Student: How does a small helical binder grip a site made of loops, where large aromatic rings lie among charged side chains? The target is a DUF2911 domain-containing protein from Flammeovirgaceae.

Target sequence: MSKFRNHFTGILIISILIIQSSCQKASPSQSLSETINGVTVKIDYHSPSVKGRDVWGSLVPYNEVWRTGANEATTFEVDQLVLVNGKKLPAGKYALFTIPGENNWEVIFNQNWDQWGKYDYDKAKDQLRIKVSSQTGQTFTEQMTFEITKDGTITFKWEALSLQFEVKPAH

Starting minibinder, 74 residues: SLAEEYGLPGYPKMTPEEQAVMRRVLAEVEASPEAQAVRAEARAAGLSESELRRRLRREVLYPRMARQLPFEVQ

This is the structural model for those sequences.
């Protein structure tokens, strides 16, 4: 314990300068995993902050495909066949794109999981699209967040918006 | 082109300004020790060209792109 404080003190002078330069611009990577009745679900994303920007309809345009995060497209992985809002999604790793709308969104599971932004998006590789309703006026969430419950609810929150979809085993 | 070698079919859809930034970043990546190390590891492991391209993108290219503002969120 005390040895960390000593090394940290010595590095702190240099690290303060580096940390101050880099921390203000990071969209940190986030990784979450949950087991839902024997199905492993993994979500990996980069989490942007609002930082006083006008998000929905501006930074993130409506009616356009979006990486659902920052930097690399969000990925969604399941280790077996699941139902997503009652529709089949085969085992695999997907890019999780969305098409934001004012009240209704599309959630897209695309086979080309390794993408930056939407530049390489190919609709022919969509495995599944579902439609979800969004809720506005929610508790403000500065840092974009995905959550997974053990009963299989996936929640997306950013700014004052949230939306959800359900994942469960197909068996 | 370098964009094709790194498997970036979306490059033609970028604006001229974005393309100029991307060309600079790709040139820096291609010359970098990190890219050389990834290529050497892939060669030793017998990885496919597509696996090599994915590792180059995720381990070397994307971290450098993350520091370029037009590429962060949209």
């Amino acid at each position: 314990m005390s040895k960390f404080r000593n090394h940290f003190t010595g590095i702190l002078i240099i690290s303060i300068l580096i940390i101050q330069s880099s921390c203000q611009k990071a969209s940190p990577s986030q990784s979450l995993s949950e087991t839902i009745n024997g199905v492993t679900v993994k979500i990996d994303y980069h989490s942007p902050s609002v930082k006083g920007r006008d998000v929905w309809g501006s930074l993130v345009p409506y009616n356009e495909v979006w990486r659902t995060g920052a930097n690399e497209a969000t990925t969604f992985e399941v280790d077996q066949l699941v139902l997503v809002n009652g529709k089949k999604l085969p085992a695999g790793k997907y890019a999780l794109f969305t098409i934001p709308g004012e009240n209704n969104w599309e959630v897209i599971f695309n086979q080309n999981w390794d993408q930056w932004g939407k530049y390489d998006y190919d609709k022919a590789k969509d495995q599944l699209r579902i439609k979800v309703s969004s809720q506005t006026g929610q508790t403000f969430t500065e840092q974009m967040t995905f959550e997974i419950t053990k009963d299989g609810t996936i929640t997306f929150k950013w700014e004052a918006l949230s939306l959800q979809f359900e994942v469960k085993p197909a068996h | 082109s370098l964009a094709e070698e790194y498997g970036l079919p979306g490059y033609p859809k970028m604006t001229p300004e974005e393309q100029a930034v991307m060309r600079r970043v790709l040139a820096e990546v291609e010359a970098s020790p990190e890219a050389q190390a990834v290529r050497a590891e892939a060669r030793a492991a017998g990885l496919s060209e597509s696996e090599l391209r994915r590792r180059l993108r995720r381990e070397v290219l994307y971290p450098r792109m993350a520091r370029q503002l037009p590429f962060e969120v949209q």

Tutor: It has to cover those rings while finding partners for any polar groups it takes out of water. All the structures and binding effects we discuss are predicted by computation, not measured in a laboratory.

Student: What does P9→S do in the binder's early loop?

Tutor: Computed binding goes up. Proline rests against target D120, whereas serine hydrogen-bonds to it. Serine offers both a hydroxyl and a backbone NH, which proline lacks, so it plausibly suits a carboxylate better. Elsewhere, binder L69 replaces binder F71 in packing against target W116. This design becomes the parent, the base for further mutations.

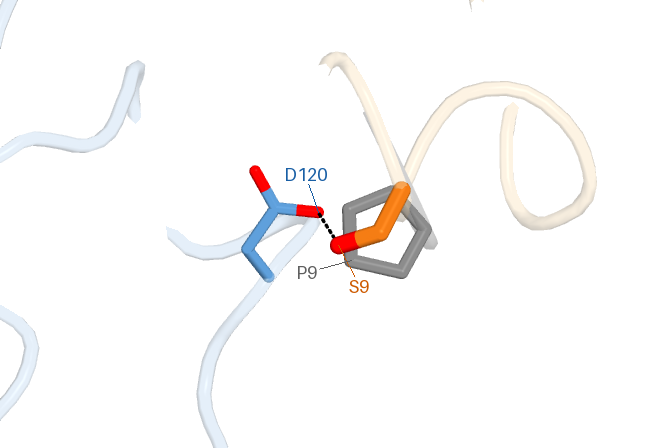
Binder P9→S beside target D120, with the old side chain gray, the new one orange and target residues blue. Only one of the repeated predictions is pictured each time, with dashes for its possible hydrogen bonds; the discussion ignores those that don't recur across predictions.

Student: And M65→L, in the binder's fourth helix?

Tutor: It is predicted to bind worse. Both side chains lie against target W116, but binder L69 loses that ring, binder K13 loses a hydrogen bond to the target Y119 backbone, and binder Q74 stops packing against target L59. Branched leucine may seat this particular parent differently from flexible methionine. The parent stays.

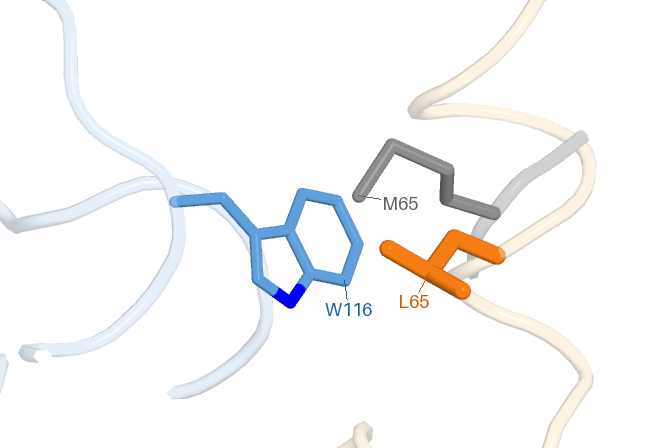
Binder M65→L beside target W116.

Student: What about R54→F in the same helix?

Tutor: The modelled interaction gets weaker, so arginine stays. Phenylalanine still meets target W113 but cannot reproduce the salt bridge to target D114. The binder also shifts, and its K13 and Q74 lose contacts. Covering the tryptophan apparently does not make up for losing the polar link.

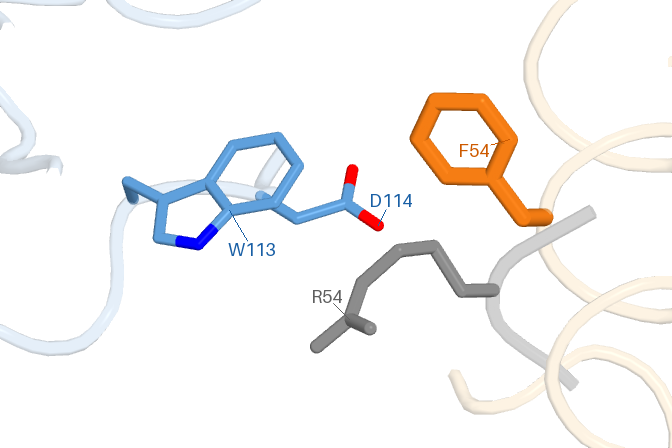
Binder R54→F with target W113 and D114.

Student: How does A66→P fare, farther along that helix?

Tutor: It is far inferior by the score and is dropped. Alanine only grazes target N71 and W116, yet with proline the binder has no reliable placement. The likely cause is backbone disruption, since proline cannot donate a helical hydrogen bond.

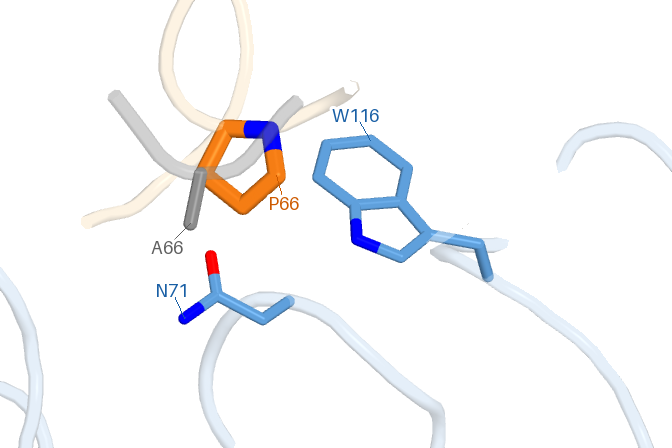
Binder A66→P near target N71 and W116.

Student: What happens with Y62→N, also in the fourth helix?

Tutor: Computed binding goes down sharply, and tyrosine stays. It lies against target E72 and W116 while hydrogen-bonding to target D114. With asparagine, the binder's position is uncertain. The shorter side chain probably cannot both cover the tryptophan and reach the aspartate.

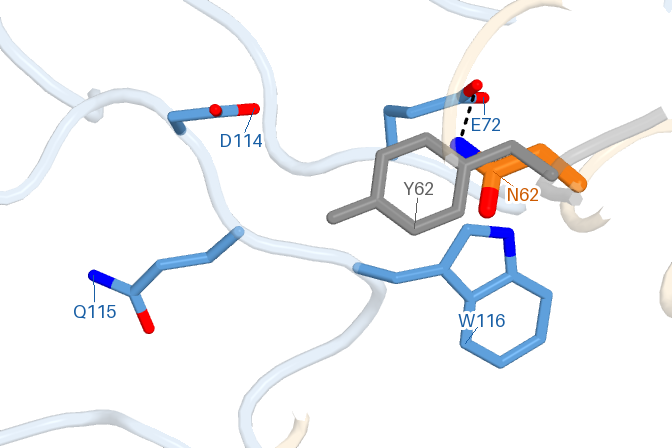
Binder Y62→N with target E72, D114, Q115 and W116.

Student: Back in the binder's early loop, what does S9→K do?

Tutor: This design is expected to be a weaker binder, so serine stays. Despite its complementary charge, lysine only brushes target D120, where serine makes a hydrogen bond. Binder E72 and V73 also lose backbone hydrogen bonds to the target. A short, well-placed donor seems more useful here than a long, mobile cation.

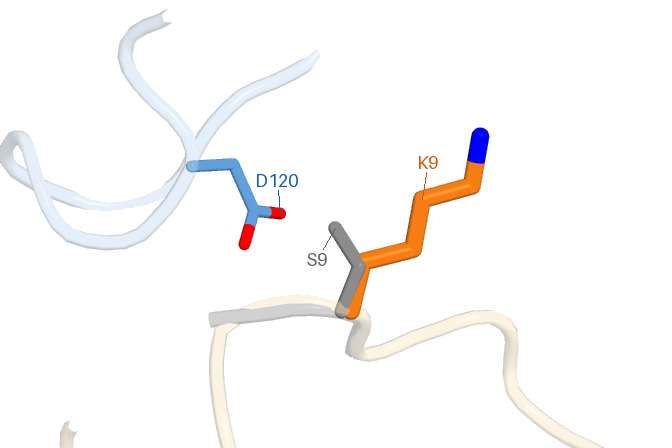
Binder S9→K beside target D120.

Student: What about L69→V together with E72→V, in the binder's tail?

Tutor: The pair is predicted to bind far worse and is discarded. In the parent, binder L69 rests on target W116, while binder E72 forms a salt bridge with target R53 and backbone hydrogen bonds with target R67 and N71. The mutant has no dependable binding geometry. Shorter reach, lost charge or a stiffer tail could each contribute, and neither mutation can be singled out.

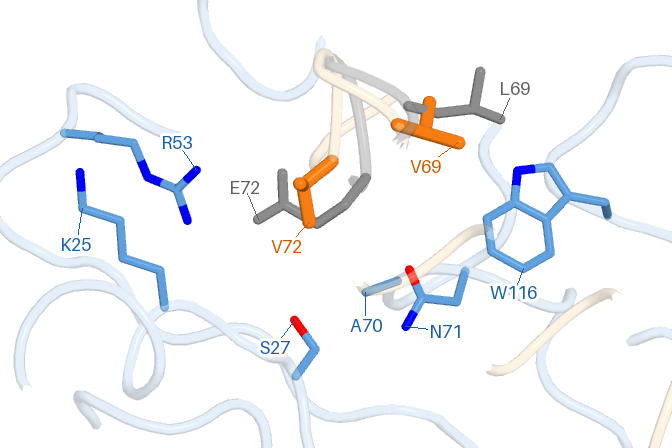
Binder L69→V and E72→V, overlaid on the parent's pose, with target residues including R53, N71 and W116.

Student: And R54→Y in the helix with Q74→E at the binder's tip?

Tutor: The modelled interaction gets much weaker, so neither is kept. Arginine touches target W113 and pairs with target D114. Glutamine lies against target L59 and hydrogen-bonds to its backbone, while its own backbone bonds to target R67. The mutant cannot be placed with confidence. Losing a positive charge and an amide donor may both matter, but their effects cannot be separated.

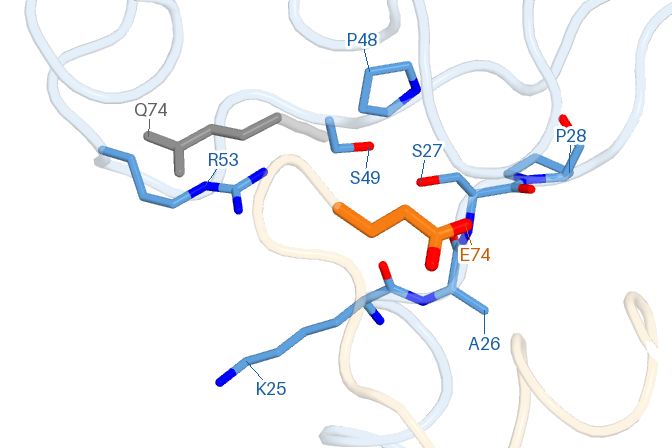
Binder Q74→E, overlaid on the parent's pose, with target residues including S27, P48 and R53.

Student: What does R54→H do?

Tutor: It is superior by the score and becomes the parent. Histidine keeps the contact with target W113, lies against target D114 and replaces the salt bridge with a hydrogen bond. Binder R57 gains a bond to the target D114 backbone and a salt bridge to target D120, although binder K13, F71 and E72 lose hydrogen bonds. Unlike phenylalanine, histidine keeps a polar link, and being more compact than arginine it may let the helix settle more closely.

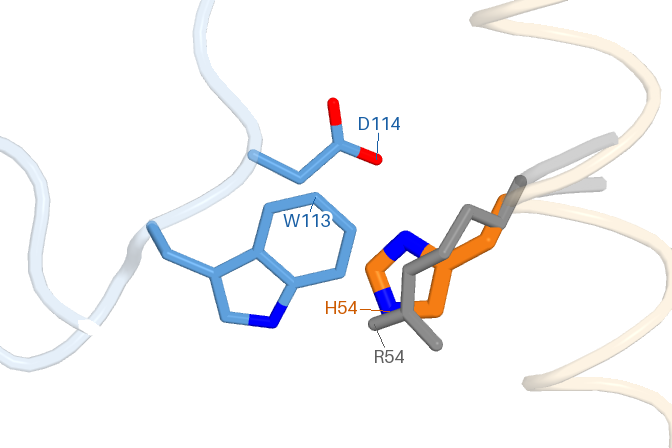
Binder R54→H with target W113 and D114.

Student: How about V73→Q in the binder's tail?

Tutor: Computed binding is about unchanged, and the parent stays. Valine nestles among target P48, L59, W66 and W158, whereas glutamine only skims target R67. Losing that hydrophobic cluster costs surprisingly little, which the contacts alone do not explain.

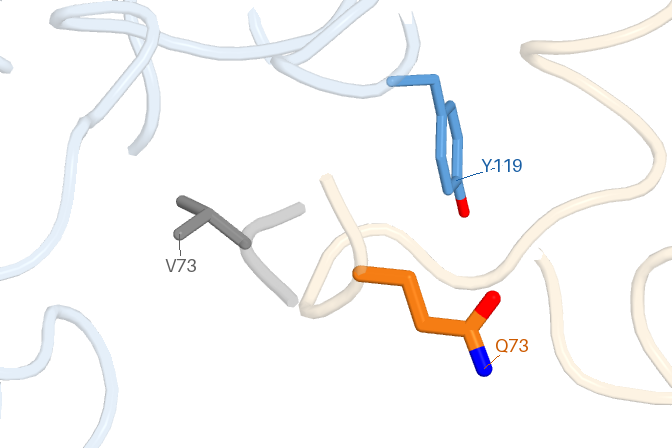
Binder V73→Q with target Y119, the parent overlaid on the new pose.

Student: And R57→Y, in the fourth helix?

Tutor: That design is expected to be a much weaker binder and is dropped. Arginine forms salt bridges with target D114 and D120 and hydrogen-bonds to the D114 backbone. With tyrosine, no trustworthy arrangement emerges. A neutral ring presumably cannot replace a positive group shared between two carboxylates.

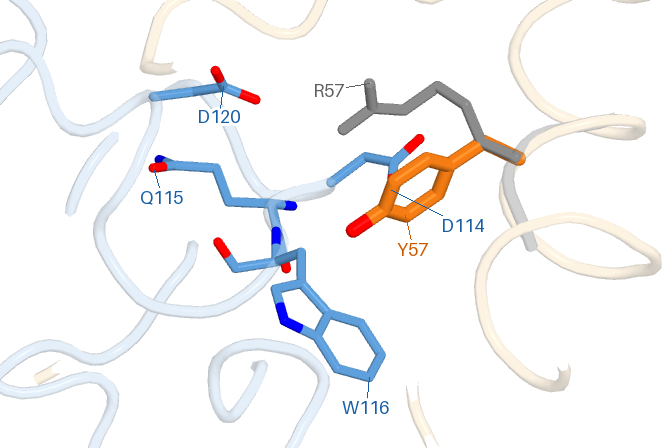
Binder R57→Y, overlaid on the parent's pose, with target D114, Q115, W116 and D120.

Student: What happens with G7→Y in the binder's early loop plus E18→Q in its second helix?

Tutor: Computed binding goes down steeply, so the parent stays. Glycine just grazes target D120, and tyrosine finds no lasting partner. Glutamine, like glutamate, touches and hydrogen-bonds to target Y119, and binder K13 even regains its bond to that residue's backbone. These contacts do not explain the drop. The loop may need glycine's flexibility, or the glutamate's charge may matter.

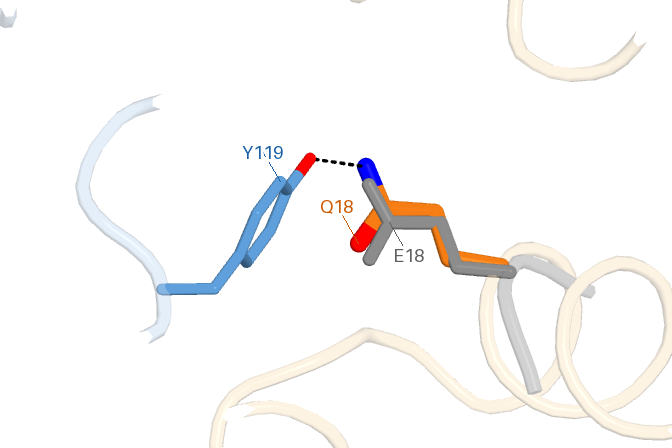
Binder E18→Q beside target Y119.

Student: What about E72→Q in the binder's tail?

Tutor: It is predicted to bind about equally well and is not adopted. In this parent, glutamate forms a salt bridge with target R67, while glutamine makes only glancing contact with target R67 and Y119. That bridge seems to add little, perhaps because water competes for both charges.

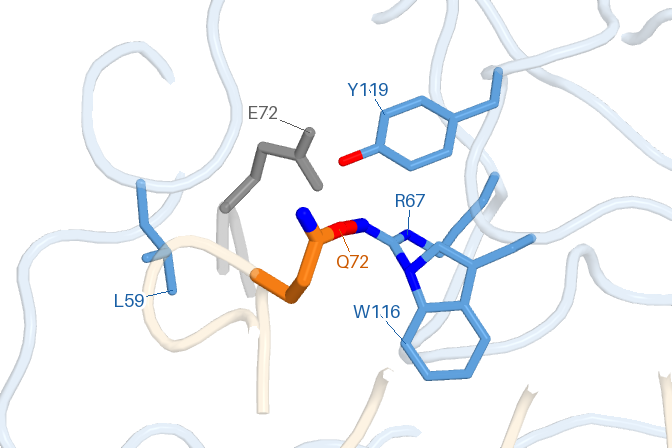
Binder E72→Q with target L59, R67, W116 and Y119.

Student: And the binder's M65→L combined with E72→S?

Tutor: The modelled interaction gets stronger, and both mutations enter the parent. Leucine lies against target W116 as methionine does, and serine gives up the salt bridge to target R67 without finding a steady partner. Binder F71 gains a backbone hydrogen bond to target W116 and settles against target Y119, while binder A66 leaves W116. The tail may be freer to reach those rings. Since M65→L alone is unfavorable in an earlier parent and E72→S never appears alone, neither can take the credit.

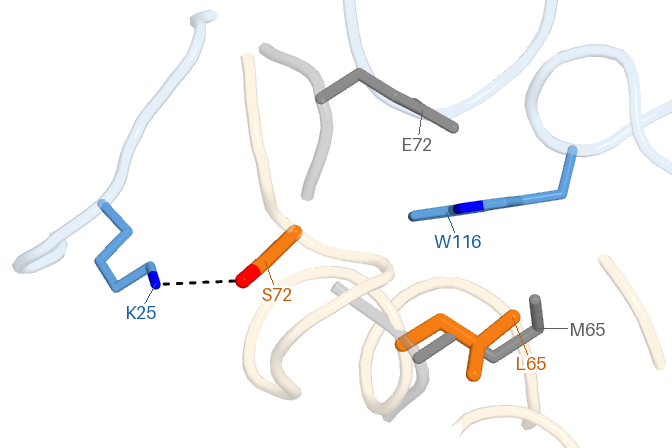
Binder M65→L and E72→S with target K25 and W116, the previous parent overlaid on the new pose.

Student: What does Q74→K do at the binder's tip?

Tutor: It is inferior by the score, so glutamine stays. Glutamine hydrogen-bonds to target W66 and touches target A70, whereas lysine makes only a backbone hydrogen bond to target R53. A neutral amide may suit this spot better than a positive charge near the target's arginines.

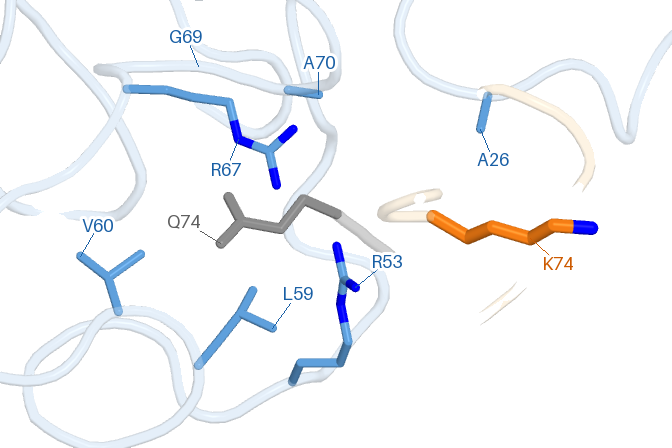
Binder Q74→K with target residues including R53, L59, R67 and A70.

Student: Which design is best overall?

Tutor: The one carrying P9→S, R54→H, M65→L and E72→S. It is predicted to bind far better than the start, with a confidently modelled interface.

Final sequence: SLAEEYGLSGYPKMTPEEQAVMRRVLAEVEASPEAQAVRAEARAAGLSESELRHRLRREVLYPRLARQLPFSVQ

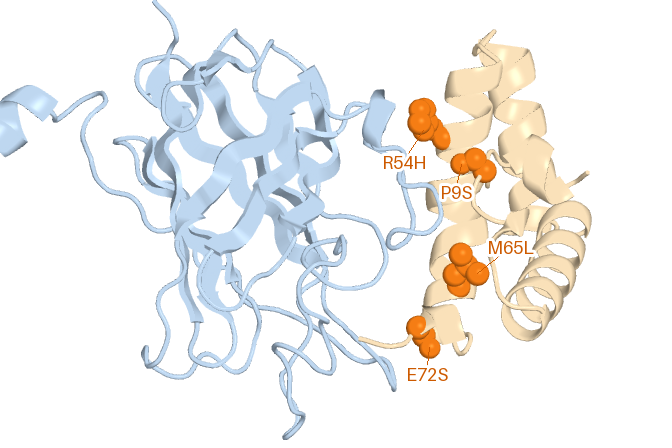
The whole final complex, with the target pale blue, the binder pale orange and the side chains that differ from the start as orange spheres.

Student: So what does this target want from a binder?

Tutor: The predictions favor a helix that covers target W113 and W116 while supplying partners for target D114 and D120. On the binder, that means a compact polar ring at 54, arginines at 57 and 58, tyrosine at 62 and a hydrophobic side chain at 65, with leucine favored only in the design that also has H54 and S72. Around that core, binder S9 and G10 offer backbone hydrogen bonds to target D120, binder M14 and E18 meet target Y119, and binder F71 spans target W116 and Y119. The roles of binder G10, M14, R58 and F71 rest on contacts alone. In the binder's tail, a neutral amide is favored at 74, while 72 and 73 tolerate some change.

The predictions argue against proline within the binder's fourth helix, shortening Y62 to asparagine, trading the charge at 57 for a ring, a purely nonpolar ring at 54, and lysine at 9 or 74.